Tuning an antibody Fv against a DUF952 protein

A serine in a leucine-rich loop stands out at this site on the DUF952 domain-containing protein from Glomeraceae, because the starting antibody hydrogen-bonds to both its side chain and its backbone. The structures and binding effects described here are plausible, but all are computed, not measured.

Target sequence: MYDFKVNFLYKILLTSHELPPLSSLEIPIPLTPLDKKDGFIHLSNSTQVIQTAVRFFGNEDEILVLKISYNQNGIKENVKWEAPPELEERFPHLYGDLLIKHIIDIVQVKRLKKGGDKGFEWPEGWLET

Starting antibody: VH: QVQLVQSGAEVKKPGASVKVSCKASGYSFTTIIMNWVRQAPGQGLEWMGEIYIQLGLTYYDEKFQGRVTMTRDTSISTAYMELSRLRSDDTAVYYCARNQRPDQPGFAYWGQGTTVTVSS VL: DIQMTQSPSFLSASVGDRVTITCRASQSISDSLAWYQQKPEKAPKRLIYKASTLDSGVPSRFSGSGSGTEFTLTISSLQPEDFATYYCQQYIIAPLTFGQGTKLEIK

Computed backbone of the complex, before any changes:
Amino acid sequence: MYDFKVNFLYKILLTSHELPPLSSLEIPIPLTPLDKKDGFIHLSNSTQVIQTAVRFFGNEDEILVLKISYNQNGIKENVKWEAPPELEERFPHLYGDLLIKHIIDIVQVKRLKKGGDKGFEWPEGWLET
Amino acid sequence: QVQLVQSGAEVKKPGASVKVSCKASGYSFTTIIMNWVRQAPGQGLEWMGEIYIQLGLTYYDEKFQGRVTMTRDTSISTAYMELSRLRSDDTAVYYCARNQRPDQPGFAYWGQGTTVTVSS
Amino acid sequence: DIQMTQSPSFLSASVGDRVTITCRASQSISDSLAWYQQKPEKAPKRLIYKASTLDSGVPSRFSGSGSGTEFTLTISSLQPEDFATYYCQQYIIAPLTFGQGTKLEIK
Repeated sequence: MYDFKVNFLYKILLTSHELPPLSSLEIPIPLTPLDKKDGFIHLSNSTQVIQTAVRFFGNEDEILVLKISYNQNGIKENVKWEAPPELEERFPHLYGDLLIKHIIDIVQVKRLKKGGDKGFEWPEGWLET
Repeated sequence: QVQLVQSGAEVKKPGASVKVSCKASGYSFTTIIMNWVRQAPGQGLEWMGEIYIQLGLTYYDEKFQGRVTMTRDTSISTAYMELSRLRSDDTAVYYCARNQRPDQPGFAYWGQGTTVTVSS
Repeated sequence: DIQMTQSPSFLSASVGDRVTITCRASQSISDSLAWYQQKPEKAPKRLIYKASTLDSGVPSRFSGSGSGTEFTLTISSLQPEDFATYYCQQYIIAPLTFGQGTKLEIK
């Protein structure tokens, strides 16, 4: 199975993305424009999130990153691991709401002055499989 | 052991401001939501607002919007609640309280309370 | 905003009695409810979260039940140290709200 050792998934948001009160557990995180267009929420595993930040958020001085427990109700059963055409790598797509209760941590990650392969300063040990 | 220790009692005149501190010890300070709850004499518990310590993101009850400011200083593991333009009906015990984690809500840990008395 | 209404507001009982306190939410809160015990001059202490999950170190004579809009806290055999005011609290949506409290006194 592609997902049997996955414990955490990640979502990158712009720092301007509005978050509901974090105590409002059943309120969904507002969709990004891309997620609205595609009809599912784009998520990443711990290695994919680094590359996604570099490829699509390299112009941002800072980004927000949500850490999500994969093995919980409303996440695992609604995630499809799908590959874009012509690629073998599968990405987690959430077909359902991402609720506040699904999020176990949020960090703000800063862009490196001179971009490397990672492009951003990730907290040590924060990204986990 | 998680402990929340609040600053001491305050006596204020109407129109003044008060800033209550809540120092955390025992665990990570940055991955929690700190809540502020007050209790007027002989009355029940009233939620005032929250601060997500990691980012300083706040949400206030509409009743206090414009008068309350919640902040934190992660370097000394301390959260603050400031209430301005005090009135006599702001006389209360003010508590800080926290969840264990964002996905485990409810207030597992409470400070000892800070009595604020507003009198002319 | 979600209103939380407790009943009774005041309860007099004897040691050994079975005591039941109810809490009604103005709209469904699923199981997102906590119960707190508060003794005079003390901060509240969480007893139960998620409607029925007992916190560690809380005596087994305490139990919670319910979902949706109706919830109960039960003390199966009242002890002298159980004199306190009890509050329910919803935590499904901000602003987080408490019931008005139930004061439990010994006969």

Numbering is sequential along each chain, and antibody residues are marked heavy or light. The serine is target S23, held by heavy E50. Around it, target P21, L22 and L25 offer nonpolar surface, and the site extends onto a strand running from target I104 to Q108. Each variant is compared with the parent sequence, meaning the best design so far.

Under heavy L57→R and heavy P102→F, the interface is predicted to become stronger. The proline only grazes target I104, whereas the phenylalanine lies against target L22 and the stretch from I103 to I106. An aromatic ring suits this largely aliphatic patch between loop and strand. The arginine also rests on target L19, which the leucine hardly reaches. Either edit could be responsible, and both enter the parent sequence.

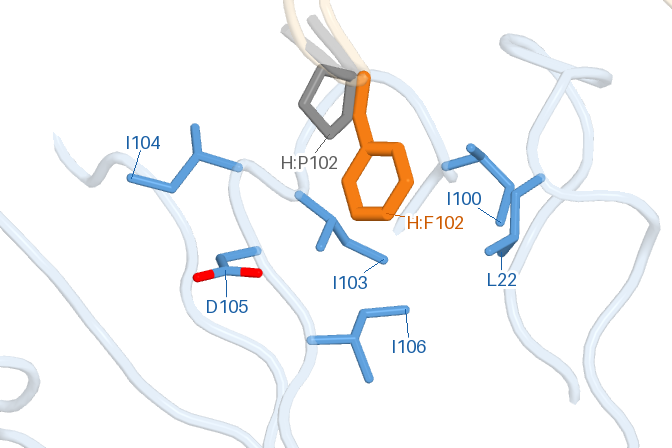
Heavy P102→F beside target L22 and I103 to I106, with the old side chain gray, the new one orange and target residues blue. Each close-up shows one of several predicted models, with close polar atoms joined by dashes; the text counts only contacts that most of the models share.

Pairing heavy Y59→F with heavy F102→M seems not to matter for predicted binding. The ring at heavy 59 covers target P21 with or without its hydroxyl. Methionine keeps target L22, I103 and I104 but gives up D105 and I106, and heavy L55 loses target V107. A flexible hydrophobe can apparently do much of the job at heavy 102. The parent sequence stays.

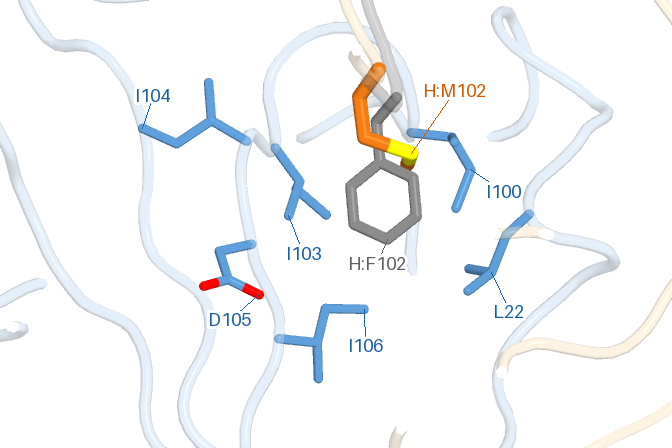
Heavy F102→M with target L22, I100 and I103 to I106.

The expected effect of heavy L55→Y with heavy F102→Y is that binding gets much weaker. In the parent sequence, heavy L55 lies along target I106 to Q108, and heavy F102 covers the neighboring patch. The variant has no reliable pose, so its contacts cannot explain the result. Extra bulk against the strand or a hydroxyl among nonpolar side chains might be costly. Neither edit is kept.

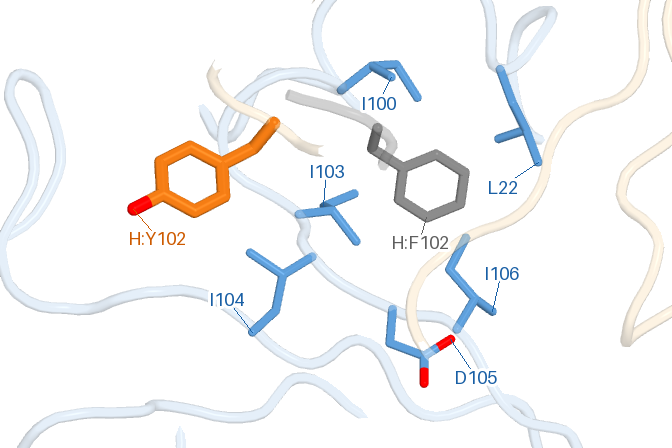
Heavy F102→Y laid onto the parent pose, near target L22 and I103 to I106.

Heavy T31→A with heavy Y59→R is flagged for a large predicted affinity loss. The threonine only brushes target D105, while the tyrosine sits on target P21. No trustworthy complex emerges for this variant. Prolines pack well against aromatic faces, so losing the ring is a reasonable suspect, though the edits are not separated. Both are dropped.

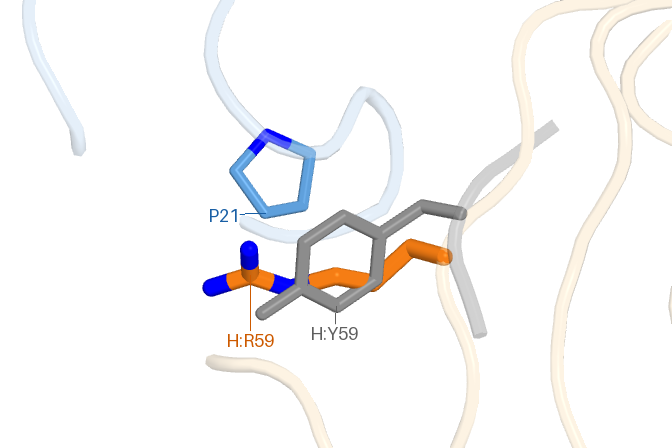
Heavy Y59→R next to target P21.

Introduced together, heavy L55→K and light Y91→R give a modelled affinity that is badly compromised. The original side chains meet target I106 to Q108 and target L25, respectively. Their replacements cannot be placed with confidence, but both bring positive charge to largely nonpolar contacts, where shedding water could be expensive. The parent sequence is unchanged.

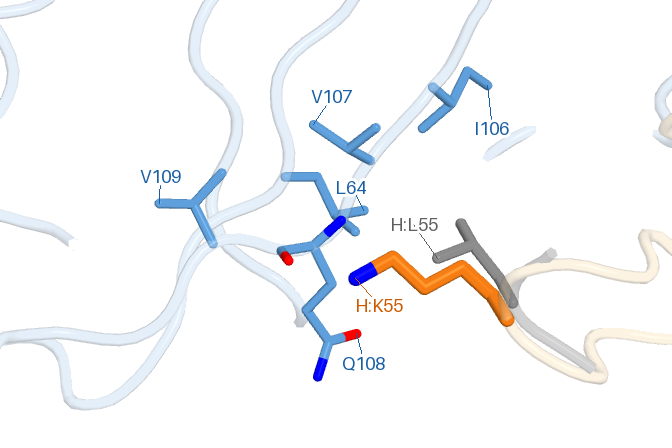
Heavy L55→K laid onto the parent pose, near target L64 and I106 to V109.

With heavy D103→Q and light Y91→N, the computed interface becomes stronger. The aspartate scarcely reaches the target, but glutamine hydrogen-bonds to the backbone of target K101 and I103 and packs against I103 and I104. It is longer and can donate hydrogen bonds, which plausibly explains the fit. The asparagine loosens the contact with target L25, a loss the pair evidently absorbs. Both edits carry forward.

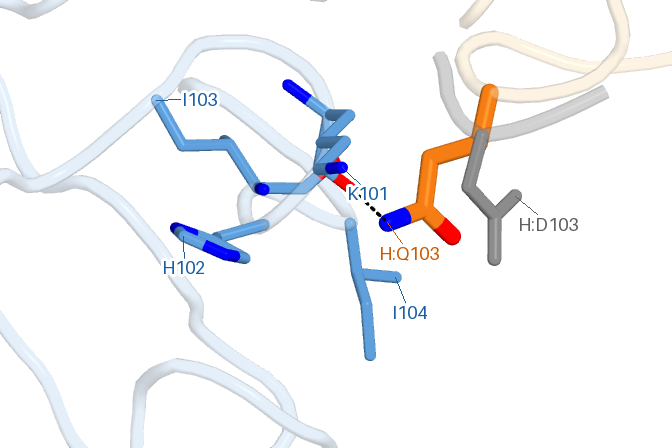
Heavy D103→Q alongside target K101 to I104.

Combining heavy E50→L with heavy Y52→L seems to hurt predicted binding severely. The glutamate hydrogen-bonds to the backbone of target L22 and S23 and to the S23 hydroxyl, while leucine there makes no lasting contact. At heavy 52, leucine keeps target L22 but loses the packing on I106 and the hydrogen bonds to D105 and the I106 backbone. New contacts from heavy T30 and T31 to target D105 apparently cannot compensate. Both edits are discarded.

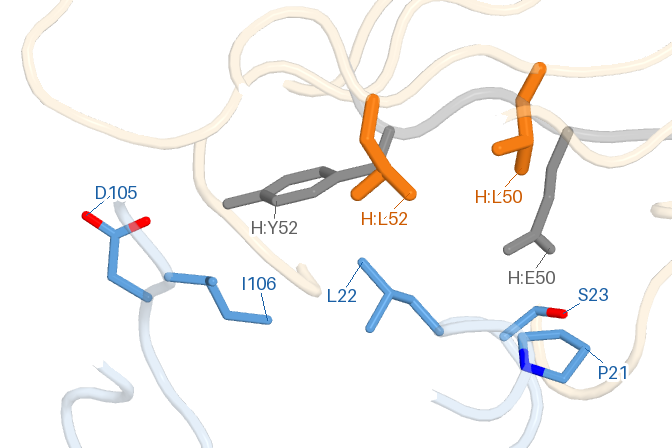
Heavy E50→L and Y52→L with target P21 to S23, D105 and I106.

The likely effect of heavy E50→F with heavy Y59→D is that modelled binding gets far weaker. The pose is uncertain, so only the old contacts offer clues. Phenylalanine cannot reproduce the glutamate's hydrogen bonds to target L22 and S23, and aspartate offers target P21 no aromatic face. The grip on the loop may therefore suffer from both edits. The parent sequence stands.

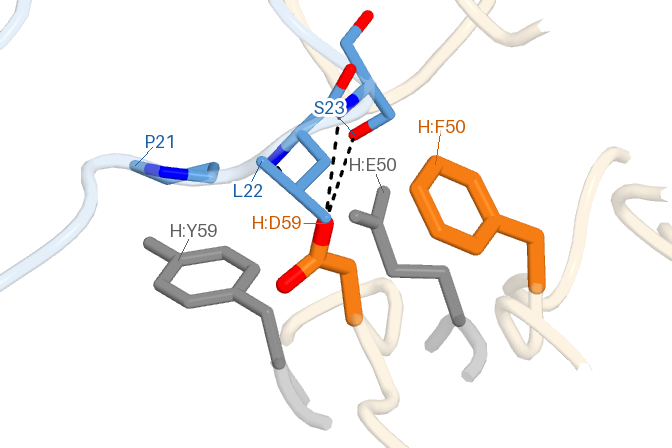
Heavy E50→F and Y59→D beside target P21, L22 and S23.

Heavy Q54→L with light I92→A is flagged for a predicted affinity gain. Leucine keeps the contact with target V107 and is a closer chemical match for it. Alanine retains the main-chain hydrogen bond to target L25 and adds one to E26, perhaps because a small side chain lets the backbones settle together. Light S32 also gains a hydrogen bond to target E26. There are costs: light D31 comes near that like-charged glutamate, and heavy Y52 loses its bond to target D105. Both edits join the parent sequence.

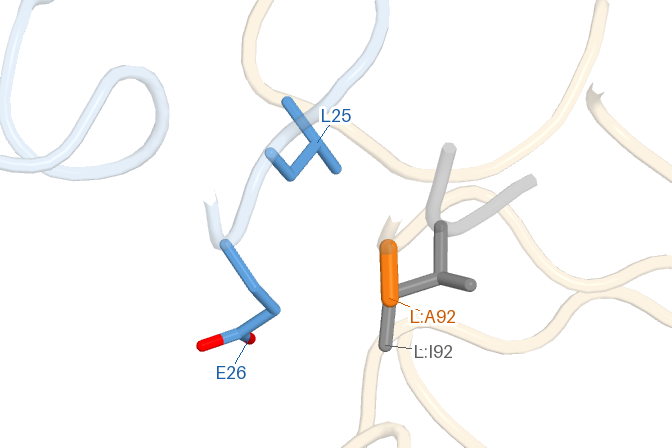
Light I92→A with target L25 and E26.

Introduced into this parent sequence, light N91→L and light L96→F leave predicted affinity severely compromised. By now light N91 rests on target L25 and shares a backbone hydrogen bond with it, while light L96 sits against target S23. No dependable pose shows what replaces those contacts. Crowding of the loop by the larger ring is one possibility, and loss of the polar amide is another. Neither edit is retained.

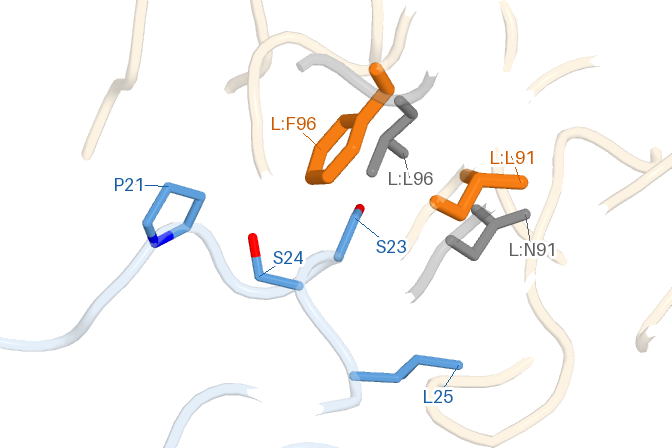
Light N91→L and L96→F near target P21 and S23 to L25.

Under heavy F102→W and light A92→R, the interface is expected to become much weaker. Tryptophan keeps the phenylalanine's contacts and also reaches target L22, so lost packing there is not the explanation. Arginine still touches target E26, but the backbone bonds from light 92 to target L25 and E26 disappear. So do the bonds from light S32 to target E26 and from heavy R57 to target H17. This suggests disrupted pairing with the loop, without clearing the tryptophan. Both edits are left behind.

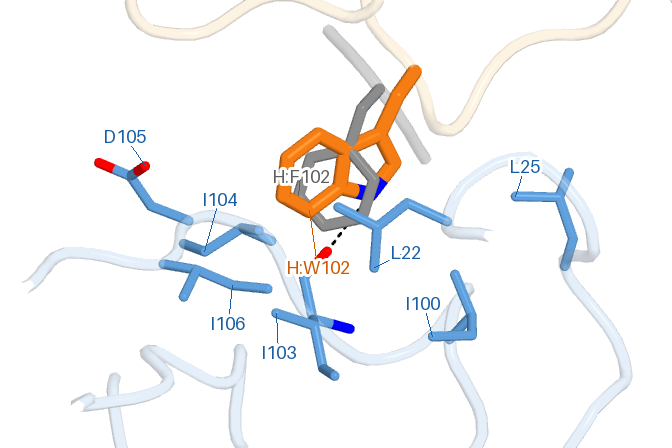
Heavy F102→W among target L22, L25 and I103 to I106.

Heavy P105→F together with light I29→V seems to help predicted binding. Phenylalanine meets target L25, as proline does, and may cover it more fully. Light 29 remains at the fringe of target E26. Elsewhere, heavy E50 picks up target L22, heavy L55 regains target Q108, and heavy Q103 bonds to the target I103 backbone again, so part of the benefit may be indirect. Both edits are adopted.

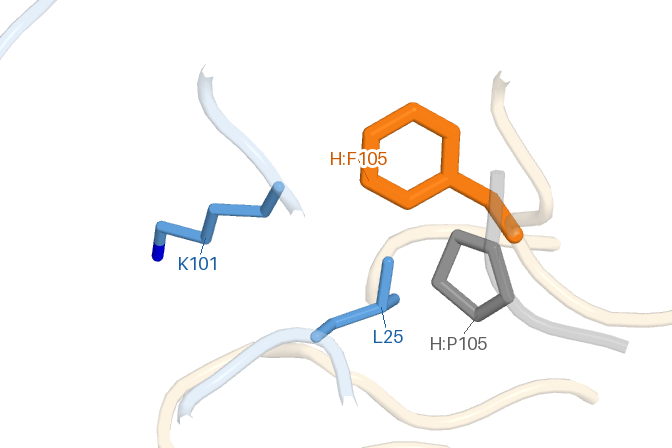
Heavy P105→F with target L25 and K101.

The expected effect of heavy N99→L with heavy Q104→E is that binding gets weaker. Leucine adds a contact with target S23 that the asparagine lacks. However, the glutamine's hydrogen bond to that serine is lost, and glutamate merely skims target L25. The bonds from heavy Q103 to target I103 and from light S32 to target E26 also go. The added packing and a new bond from light N91 to the target S23 backbone seem insufficient in exchange. The parent sequence is kept.

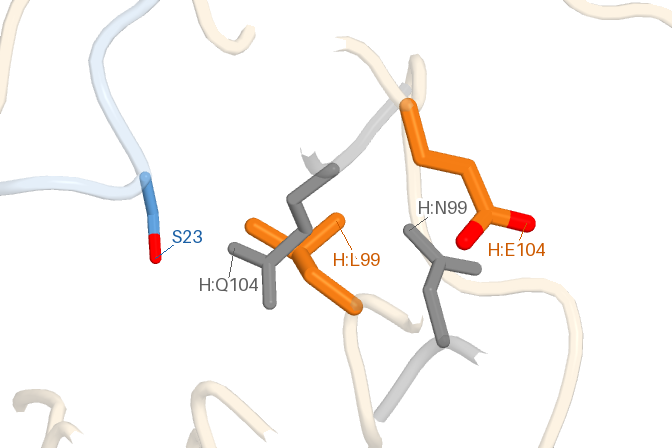
Heavy N99→L and Q104→E around target S23.

Heavy S28→T with heavy Y52→F is flagged as making little difference to predicted affinity. Heavy 28 has no stable target contact either way. Phenylalanine still lies on target L22 and I106 but lacks the hydrogen bond to the I106 backbone, suggesting that the ring matters more than the hydroxyl. Neither edit is taken up.

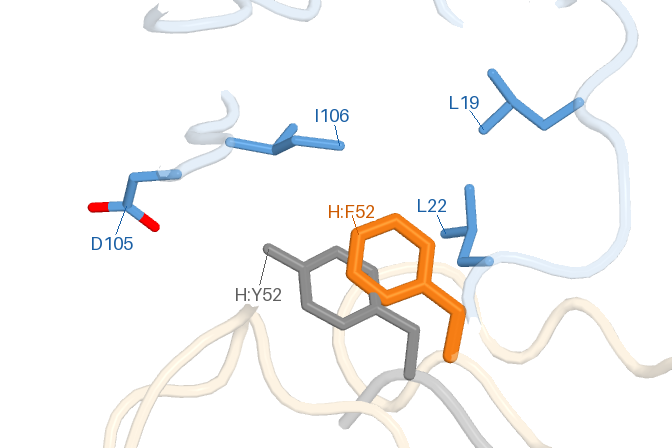
Heavy Y52→F with target L19, L22, D105 and I106.

The best design overall carries heavy Q54→L, L57→R, P102→F, D103→Q and P105→F, plus light I29→V, Y91→N and I92→A. It is predicted to bind far better than the starting antibody, with a confidently modelled interface.

Final sequence: VH: QVQLVQSGAEVKKPGASVKVSCKASGYSFTTIIMNWVRQAPGQGLEWMGEIYILLGRTYYDEKFQGRVTMTRDTSISTAYMELSRLRSDDTAVYYCARNQRFQQFGFAYWGQGTTVTVSS VL: DIQMTQSPSFLSASVGDRVTITCRASQSVSDSLAWYQQKPEKAPKRLIYKASTLDSGVPSRFSGSGSGTEFTLTISSLQPEDFATYYCQQNAIAPLTFGQGTKLEIK

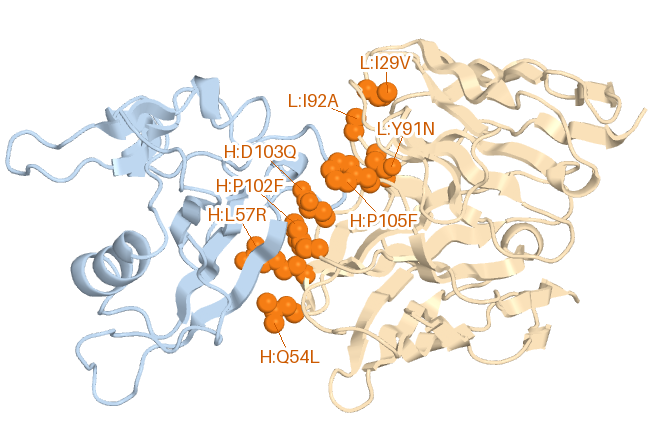
The final complex, with the target pale blue, the antibody pale orange and side chains that differ from the start as orange spheres.

The predictions favor a binder that holds the target loop through hydrogen bonds and covers the nonpolar surface around it. On the polar side, that means heavy E50 and Q104 at target S23, and light N91 and a small light 92 pairing with the backbone around target L25 and E26. Heavy R57 and Q103 reach further stretches of target backbone.

For packing, they favor aromatic rings at heavy 52, 59 and 105, leucines at heavy 54 and 55, and phenylalanine or perhaps methionine at heavy 102. They argue against hydrophobes at heavy 50, charges at heavy 55, 59 and 104 or light 91 and 92, and larger rings at heavy 55, heavy 102 or light 96. Because the edits come in pairs, each single-position preference remains an inference.